# Shaping a Minibinder to the Surface of RlfB

A tryptophan of RlfB, a protein from the PVC group, lay against a cluster of aromatic side chains from a 77-residue helical minibinder. Around it, the target offered further hydrophobic residues and a loop rich in glutamate.

Target sequence (possibly one domain of the protein): MDDTPDWLPPLILFTDYRGQWNDYIDAVYDAYCKDFMRCRPQFRGETVHSRYHPAHGNKGATFWHLVSEGKVEEERIPDLRRCERIRWPRPIIENSELTDVKVWEGYRPWRGQLQTRVNFSLFNFSYLVVIAKNSRGYDLLTAYWIEQEHRRRKLKREYEDFWRQKKEGSAS

Starting binder: MPTQDEYRRGFSRMARVARRVRRRFGSAKFASGSASAAELAAARAELRRRLRRELGDNLRAFPSPFDFIFDWLFLRR

All structures here were modelled, and every effect on binding came from a calculation on the interface rather than from an experiment.

In the starting complex, binder helices 1 and 4 made most of the contacts. Their Tyr7, Phe11, Pro65 and Phe68 surrounded that tryptophan, target Trp21, while arginines along helix 1 reached target Glu74, Glu75 and Glu84. Each variant was made from, and compared with, the best design so far, called the parent sequence. Below, residues belong to the binder unless marked as the target's.

## Helix 4 and the glutamate loop

The variant Arg23→Lys + Pro65→Asp + Trp72→Phe showed a large fall in predicted affinity. Lys23 preserved the salt bridge to target Glu75, but Asp65 gave up the proline's packing against target Trp21. Phe72 still met target Trp64, Ile77 and Pro78, while losing target Val67, Ser68 and a hydrogen bond to the target Arg76 backbone. A carboxylate beside a hydrophobic surface may have been costly, although the three mutations could not be separated. The parent sequence was kept.

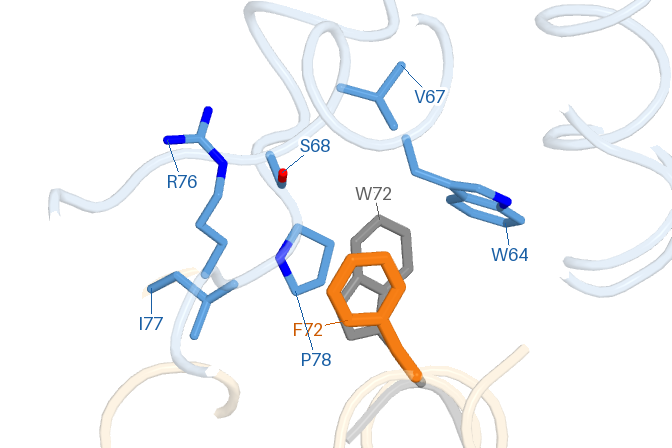
Trp72→Phe near target Trp64, Ile77 and Pro78, with the old side chain gray, the new one orange and target residues blue. The close-ups each come from a single predicted structure, whose polar contacts are dashed; the description keeps to bonds found in a majority of the models.

With Arg19→Leu + Arg22→Leu + Ser27→Tyr, predicted affinity fell steeply, and the variant was dropped. Leu19 touched target Glu75 but no longer target Ile77. Arg22 had hydrogen-bonded to the target Glu74 backbone, and Ser27, in helix 2, to target Glu75; neither replacement made steady contact. Stripping positive charge and hydrogen bonds from the face opposite an acidic loop was the likely collective cause.

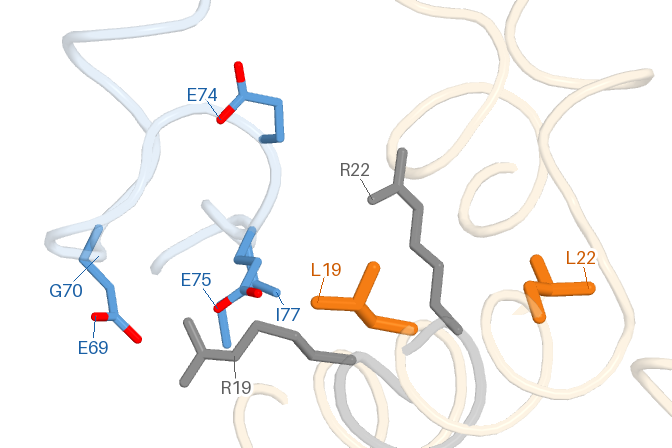
Arg19→Leu and Arg22→Leu beside target Glu74, Glu75 and Ile77.

## Helix 1 against target Leu80 and Glu84

Arg8→Pro lowered predicted affinity greatly and was discarded. The arginine had lain along target Leu80 and Arg81 and formed a salt bridge with target Glu84. The binder now adopted a different pose, with Pro8 against target His56 and Trp64. Proline lacks both the charge and a backbone NH, so it probably disturbed helix 1 as well as removing the ion pair.

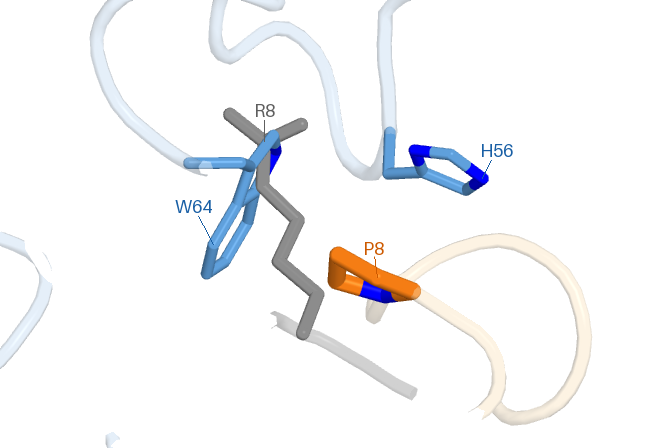
Arg8→Pro with target His56 and Trp64, the old binder laid onto the new pose.

Predicted affinity fell with Arg8→Phe, which was also set aside. The ring preserved packing on target Leu80 and Arg81 and removed a close approach between two positive charges, but it could not pair with target Glu84. The salt bridge was apparently worth more than the relief from repulsion.

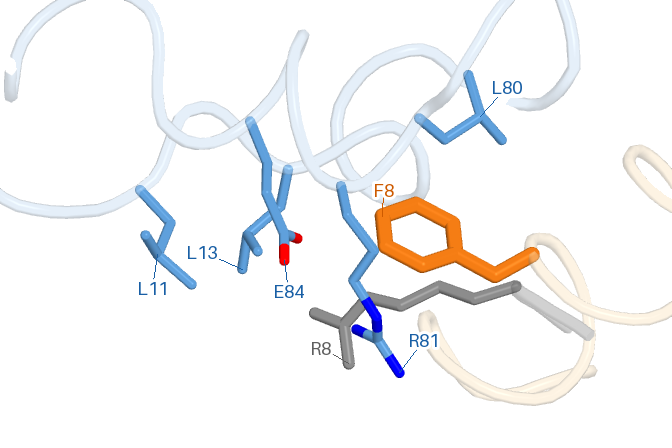
Arg8→Phe beside target Leu80, Arg81 and Glu84.

## Around target Trp21 and away from the interface

Pro65→Phe raised predicted affinity, and this variant became the parent sequence. Both residues packed against target Trp21, but phenylalanine plausibly offered the indole a broader hydrophobic face. The pose also shifted: Gln4 gained packing on target Leu13 and hydrogen bonds to the backbone of target Phe14 and Thr15, while Asp5 lost its salt bridge to target Arg81. The benefit may therefore have come partly from reseating the whole binder.

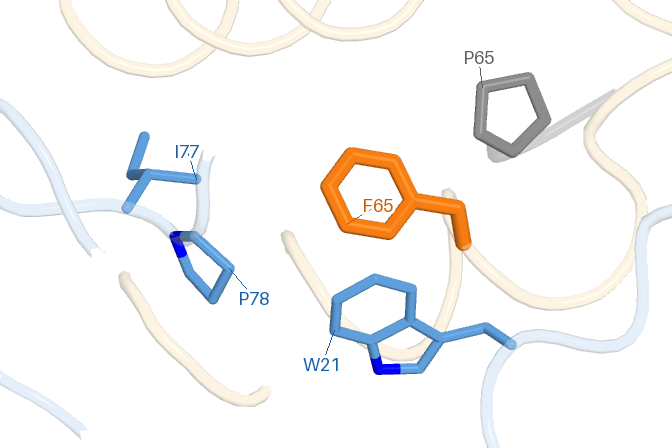
Pro65→Phe with target Trp21, Ile77 and Pro78.

Met1→Val + Glu39→Asp + Arg60→Phe left predicted affinity essentially unchanged, and the parent sequence stood. These positions, at the N-terminus and in helices 3 and 4, made no steady target contact before or after, which probably explained their indifference.

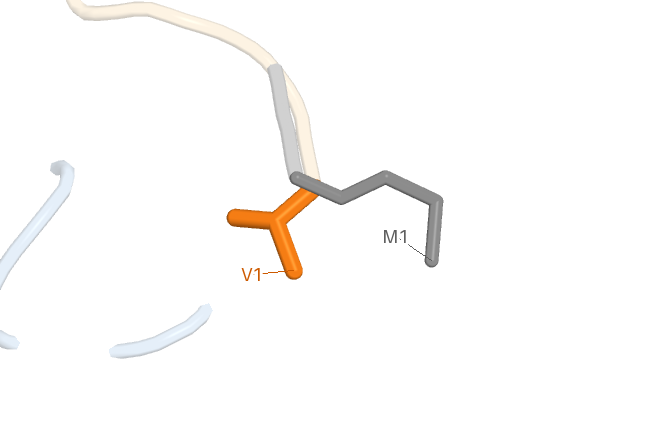
Met1→Val, with no target residue close enough to be drawn.

For Phe68→Tyr, predicted affinity went down, so phenylalanine stayed. Either ring packed against target Trp21, Trp64 and Pro78, although in the variant Trp72 lost touch with target Ile77. The contacts explained little here; the added hydroxyl may have fitted poorly among nonpolar neighbors.

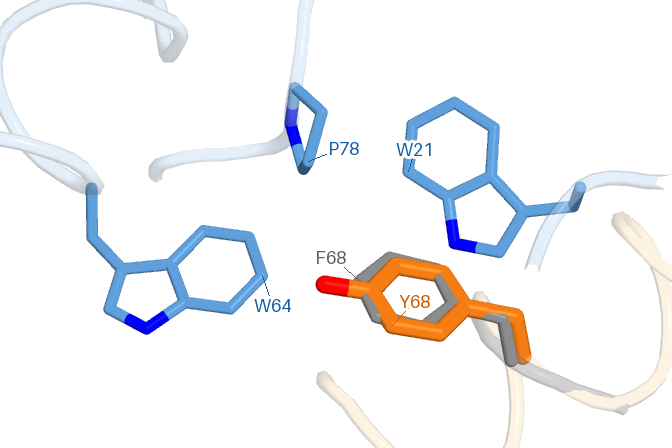
Phe68→Tyr among target Trp21, Trp64 and Pro78.

## The start of helix 1 and target Thr15

Gln4→Trp + Tyr7→Lys + Ile69→Lys brought a large drop in predicted affinity and was not retained. The binder could no longer be placed reliably, so its new contacts were unknown. In the parent sequence, Gln4 had hydrogen-bonded to target Phe14, Thr15 and Glu84, Tyr7 had rested on target Phe14 and Thr15, and Ile69 on target Ile77. Bulk in a snug polar site and charge at two packing positions could each have contributed.

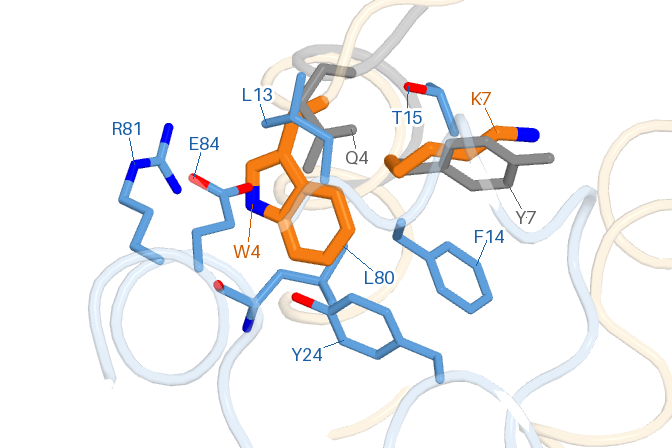
Gln4→Trp and Tyr7→Lys near target Phe14, Thr15 and Glu84, the variant laid onto the earlier design's pose.

Predicted affinity fell sharply with Gln4→Tyr + Ser12→Thr + Arg77→Phe, leaving the parent sequence in place. Tyr4 reproduced much of the glutamine's contact but not its hydrogen bonding to target Thr15. Thr12 made no steady contact, and Phe77, in the binder's tail, settled against target Glu74. Elsewhere, Arg19 lost its hydrogen bond to the target Glu75 backbone. The missing hydrogen bonds were plausible causes, but no single mutation could be blamed.

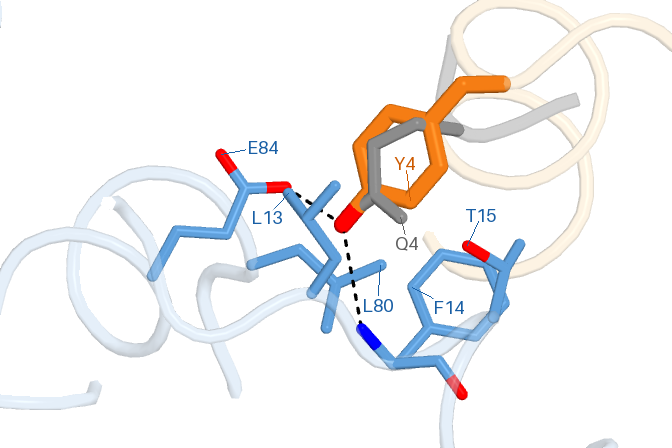
Gln4→Tyr beside target Leu13, Phe14, Thr15 and Glu84.

## Between the acidic loop and the aromatic patch

The combination Tyr7→Phe + Arg19→Lys + Phe68→Met also lowered predicted affinity greatly and was rejected. Phe7 packed much as the tyrosine had. In the parent sequence, Arg19 formed a salt bridge with target Glu69, hydrogen-bonded to the backbone of target Glu69 and Glu75, and packed on target Glu75 and Ile77. Lys19 kept only the salt bridge, and Met68 reached only target Trp21. These seemingly conservative changes may have failed to supply the branched guanidinium and flat ring that let the originals engage several partners at once.

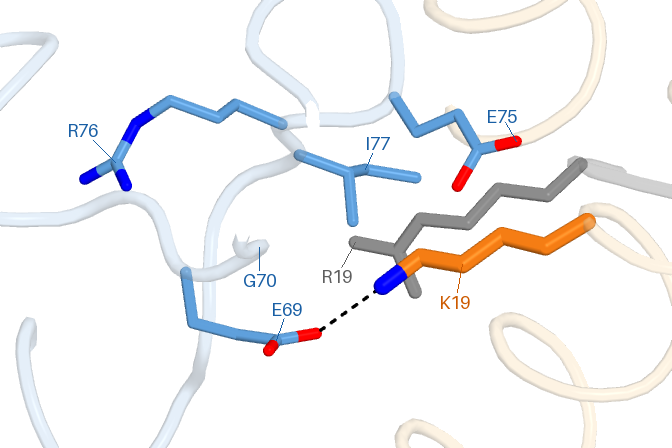
Arg19→Lys beside target Glu69, Glu75 and Ile77.

Arg22→Asn + Arg23→His + Ser64→Asn reduced predicted affinity and was not carried forward. Position 22, already marginal, lost contact, and His23 replaced the salt bridge to target Glu75 with a hydrogen bond and packing. In helix 4, Asn64 bonded to target Gln20, whereas the serine had bonded to the backbone of target Gly19 and Trp21. Either the reduced charge or the lost backbone anchoring could have been responsible.

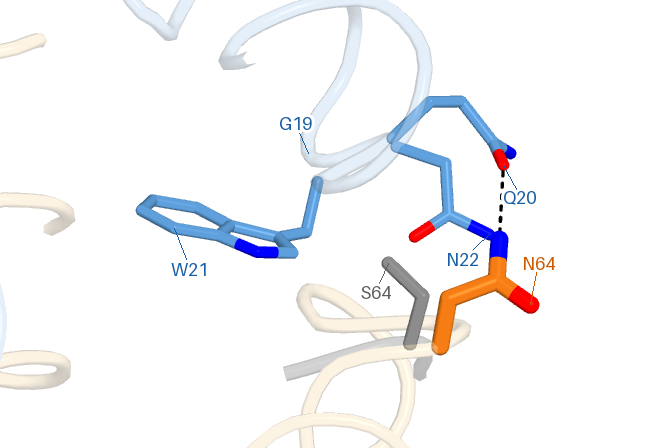
Ser64→Asn near target Gly19, Gln20 and Trp21.

A fall in predicted affinity followed Arg19→Phe, so the arginine remained. The ring still packed on target Glu75 and Ile77, but the salt bridge to target Glu69 and the backbone hydrogen bonds disappeared, as did the neighboring salt bridge from Arg23. Packing alone seemed insufficient at this position.

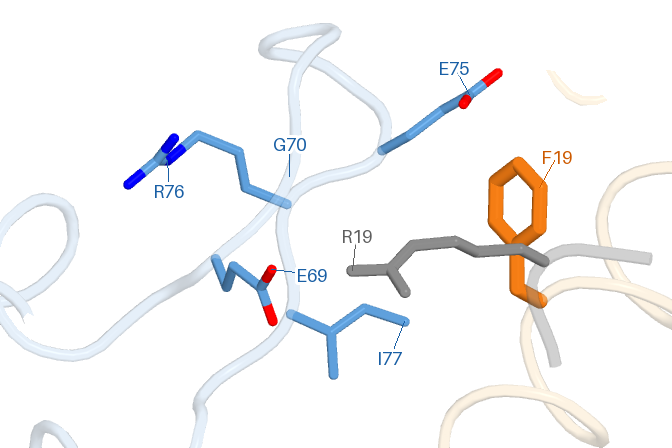
Arg19→Phe beside target Glu69, Glu75 and Ile77.

Phe68→Ala lowered predicted affinity and was discarded. Without the ring, position 68 left target Trp21, Trp64 and Pro78, and in a shifted pose only grazed target Thr15, Leu80 and Glu84. Taken with the tyrosine result, this suggested a site that needed filling with nonpolar bulk.

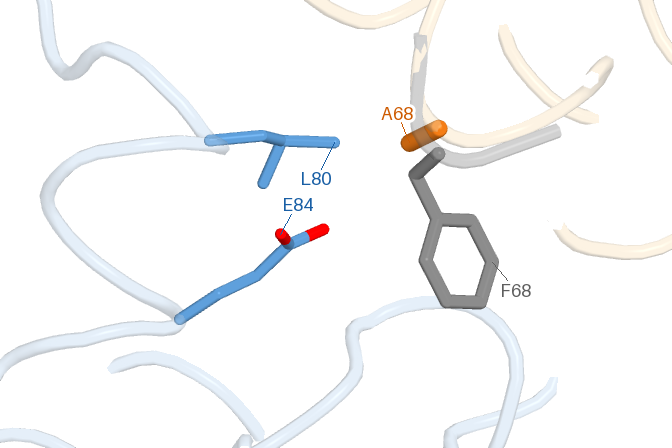
Phe68→Ala with target Leu80 and Glu84, the old binder laid onto the new pose.

With Arg19→Asp, predicted affinity plunged, and the parent sequence was again kept. Aspartate still touched target Ile77, but it lost the arginine's polar bonds and placed a negative charge near target Glu75. That repulsion probably explained why it fared worse than neutral phenylalanine.

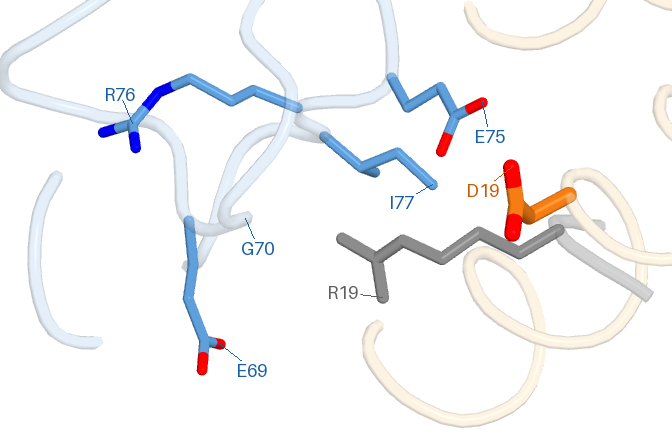
Arg19→Asp near target Glu69, Glu75 and Ile77.

## Around target Ile77

Ala31→Gln + Ile69→Val + Trp72→Arg raised predicted affinity, and all three mutations were adopted. Gln31, in helix 2, reached target Glu74, where alanine had made no steady contact, and Val69 maintained packing on target Ile77. Arg72 also touched target Ile77, but gave up the tryptophan's contacts with target His56, Trp64, Pro78 and the Arg76 backbone. Meanwhile, Arg22 gained a salt bridge to target Glu75. Closer engagement of the acidic loop may have outweighed the lost packing, though no mutation was tested alone. Tryptophan was evidently dispensable here, a caution against blaming Trp72→Phe for the first variant's fall.

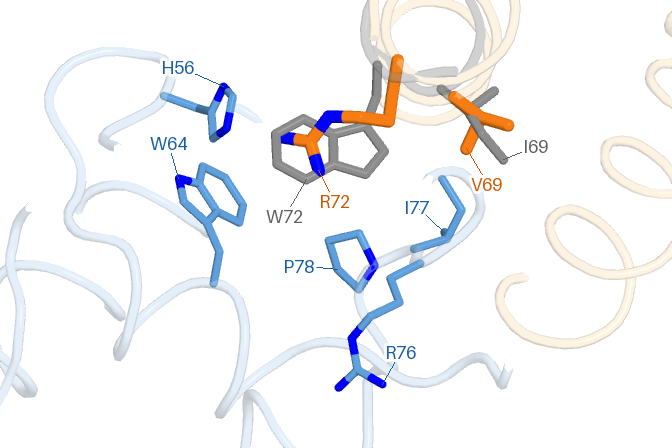
Trp72→Arg and Ile69→Val near target Trp64, Ile77 and Pro78.

## What RlfB asks of a binder

The best design carried Ala31→Gln + Pro65→Phe + Ile69→Val + Trp72→Arg. Its predicted affinity was far above that of the starting binder, and its interface was modelled with confidence.

Final binder: MPTQDEYRRGFSRMARVARRVRRRFGSAKFQSGSASAAELAAARAELRRRLRRELGDNLRAFPSFFDFVFDRLFLRR

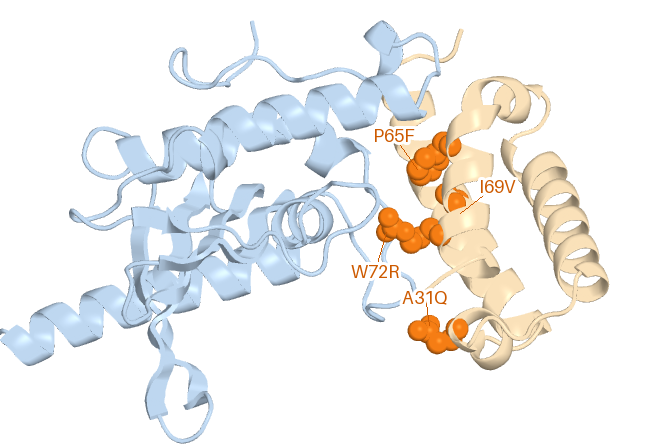
The whole final complex, with the target pale blue, the binder pale orange and side chains that differ from the start as orange spheres.

The predictions favored a nonpolar center flanked by positive charge. At the center, phenylalanines at 65 and 68 packed against target Trp21, supported by Phe11, with Phe68 also reaching target Trp64 and Pro78. On the flanks, Arg19 engaged target Glu69 and Glu75, and Arg8 paired with target Glu84. Single mutations supported the choices at 8, 19, 65 and 68.

Combined mutations more tentatively favored Gln4 beside target Thr15, Ser64 against the target Trp21 backbone, and arginines at 22 and 23 facing target Glu75. Valine at 69 and arginine at 72 sufficed beside target Ile77.

The predictions argued against proline at 8, negative charge at 19, exchanging either of those arginines for phenylalanine, and adding a hydroxyl to the ring at 68 or cutting it back to alanine.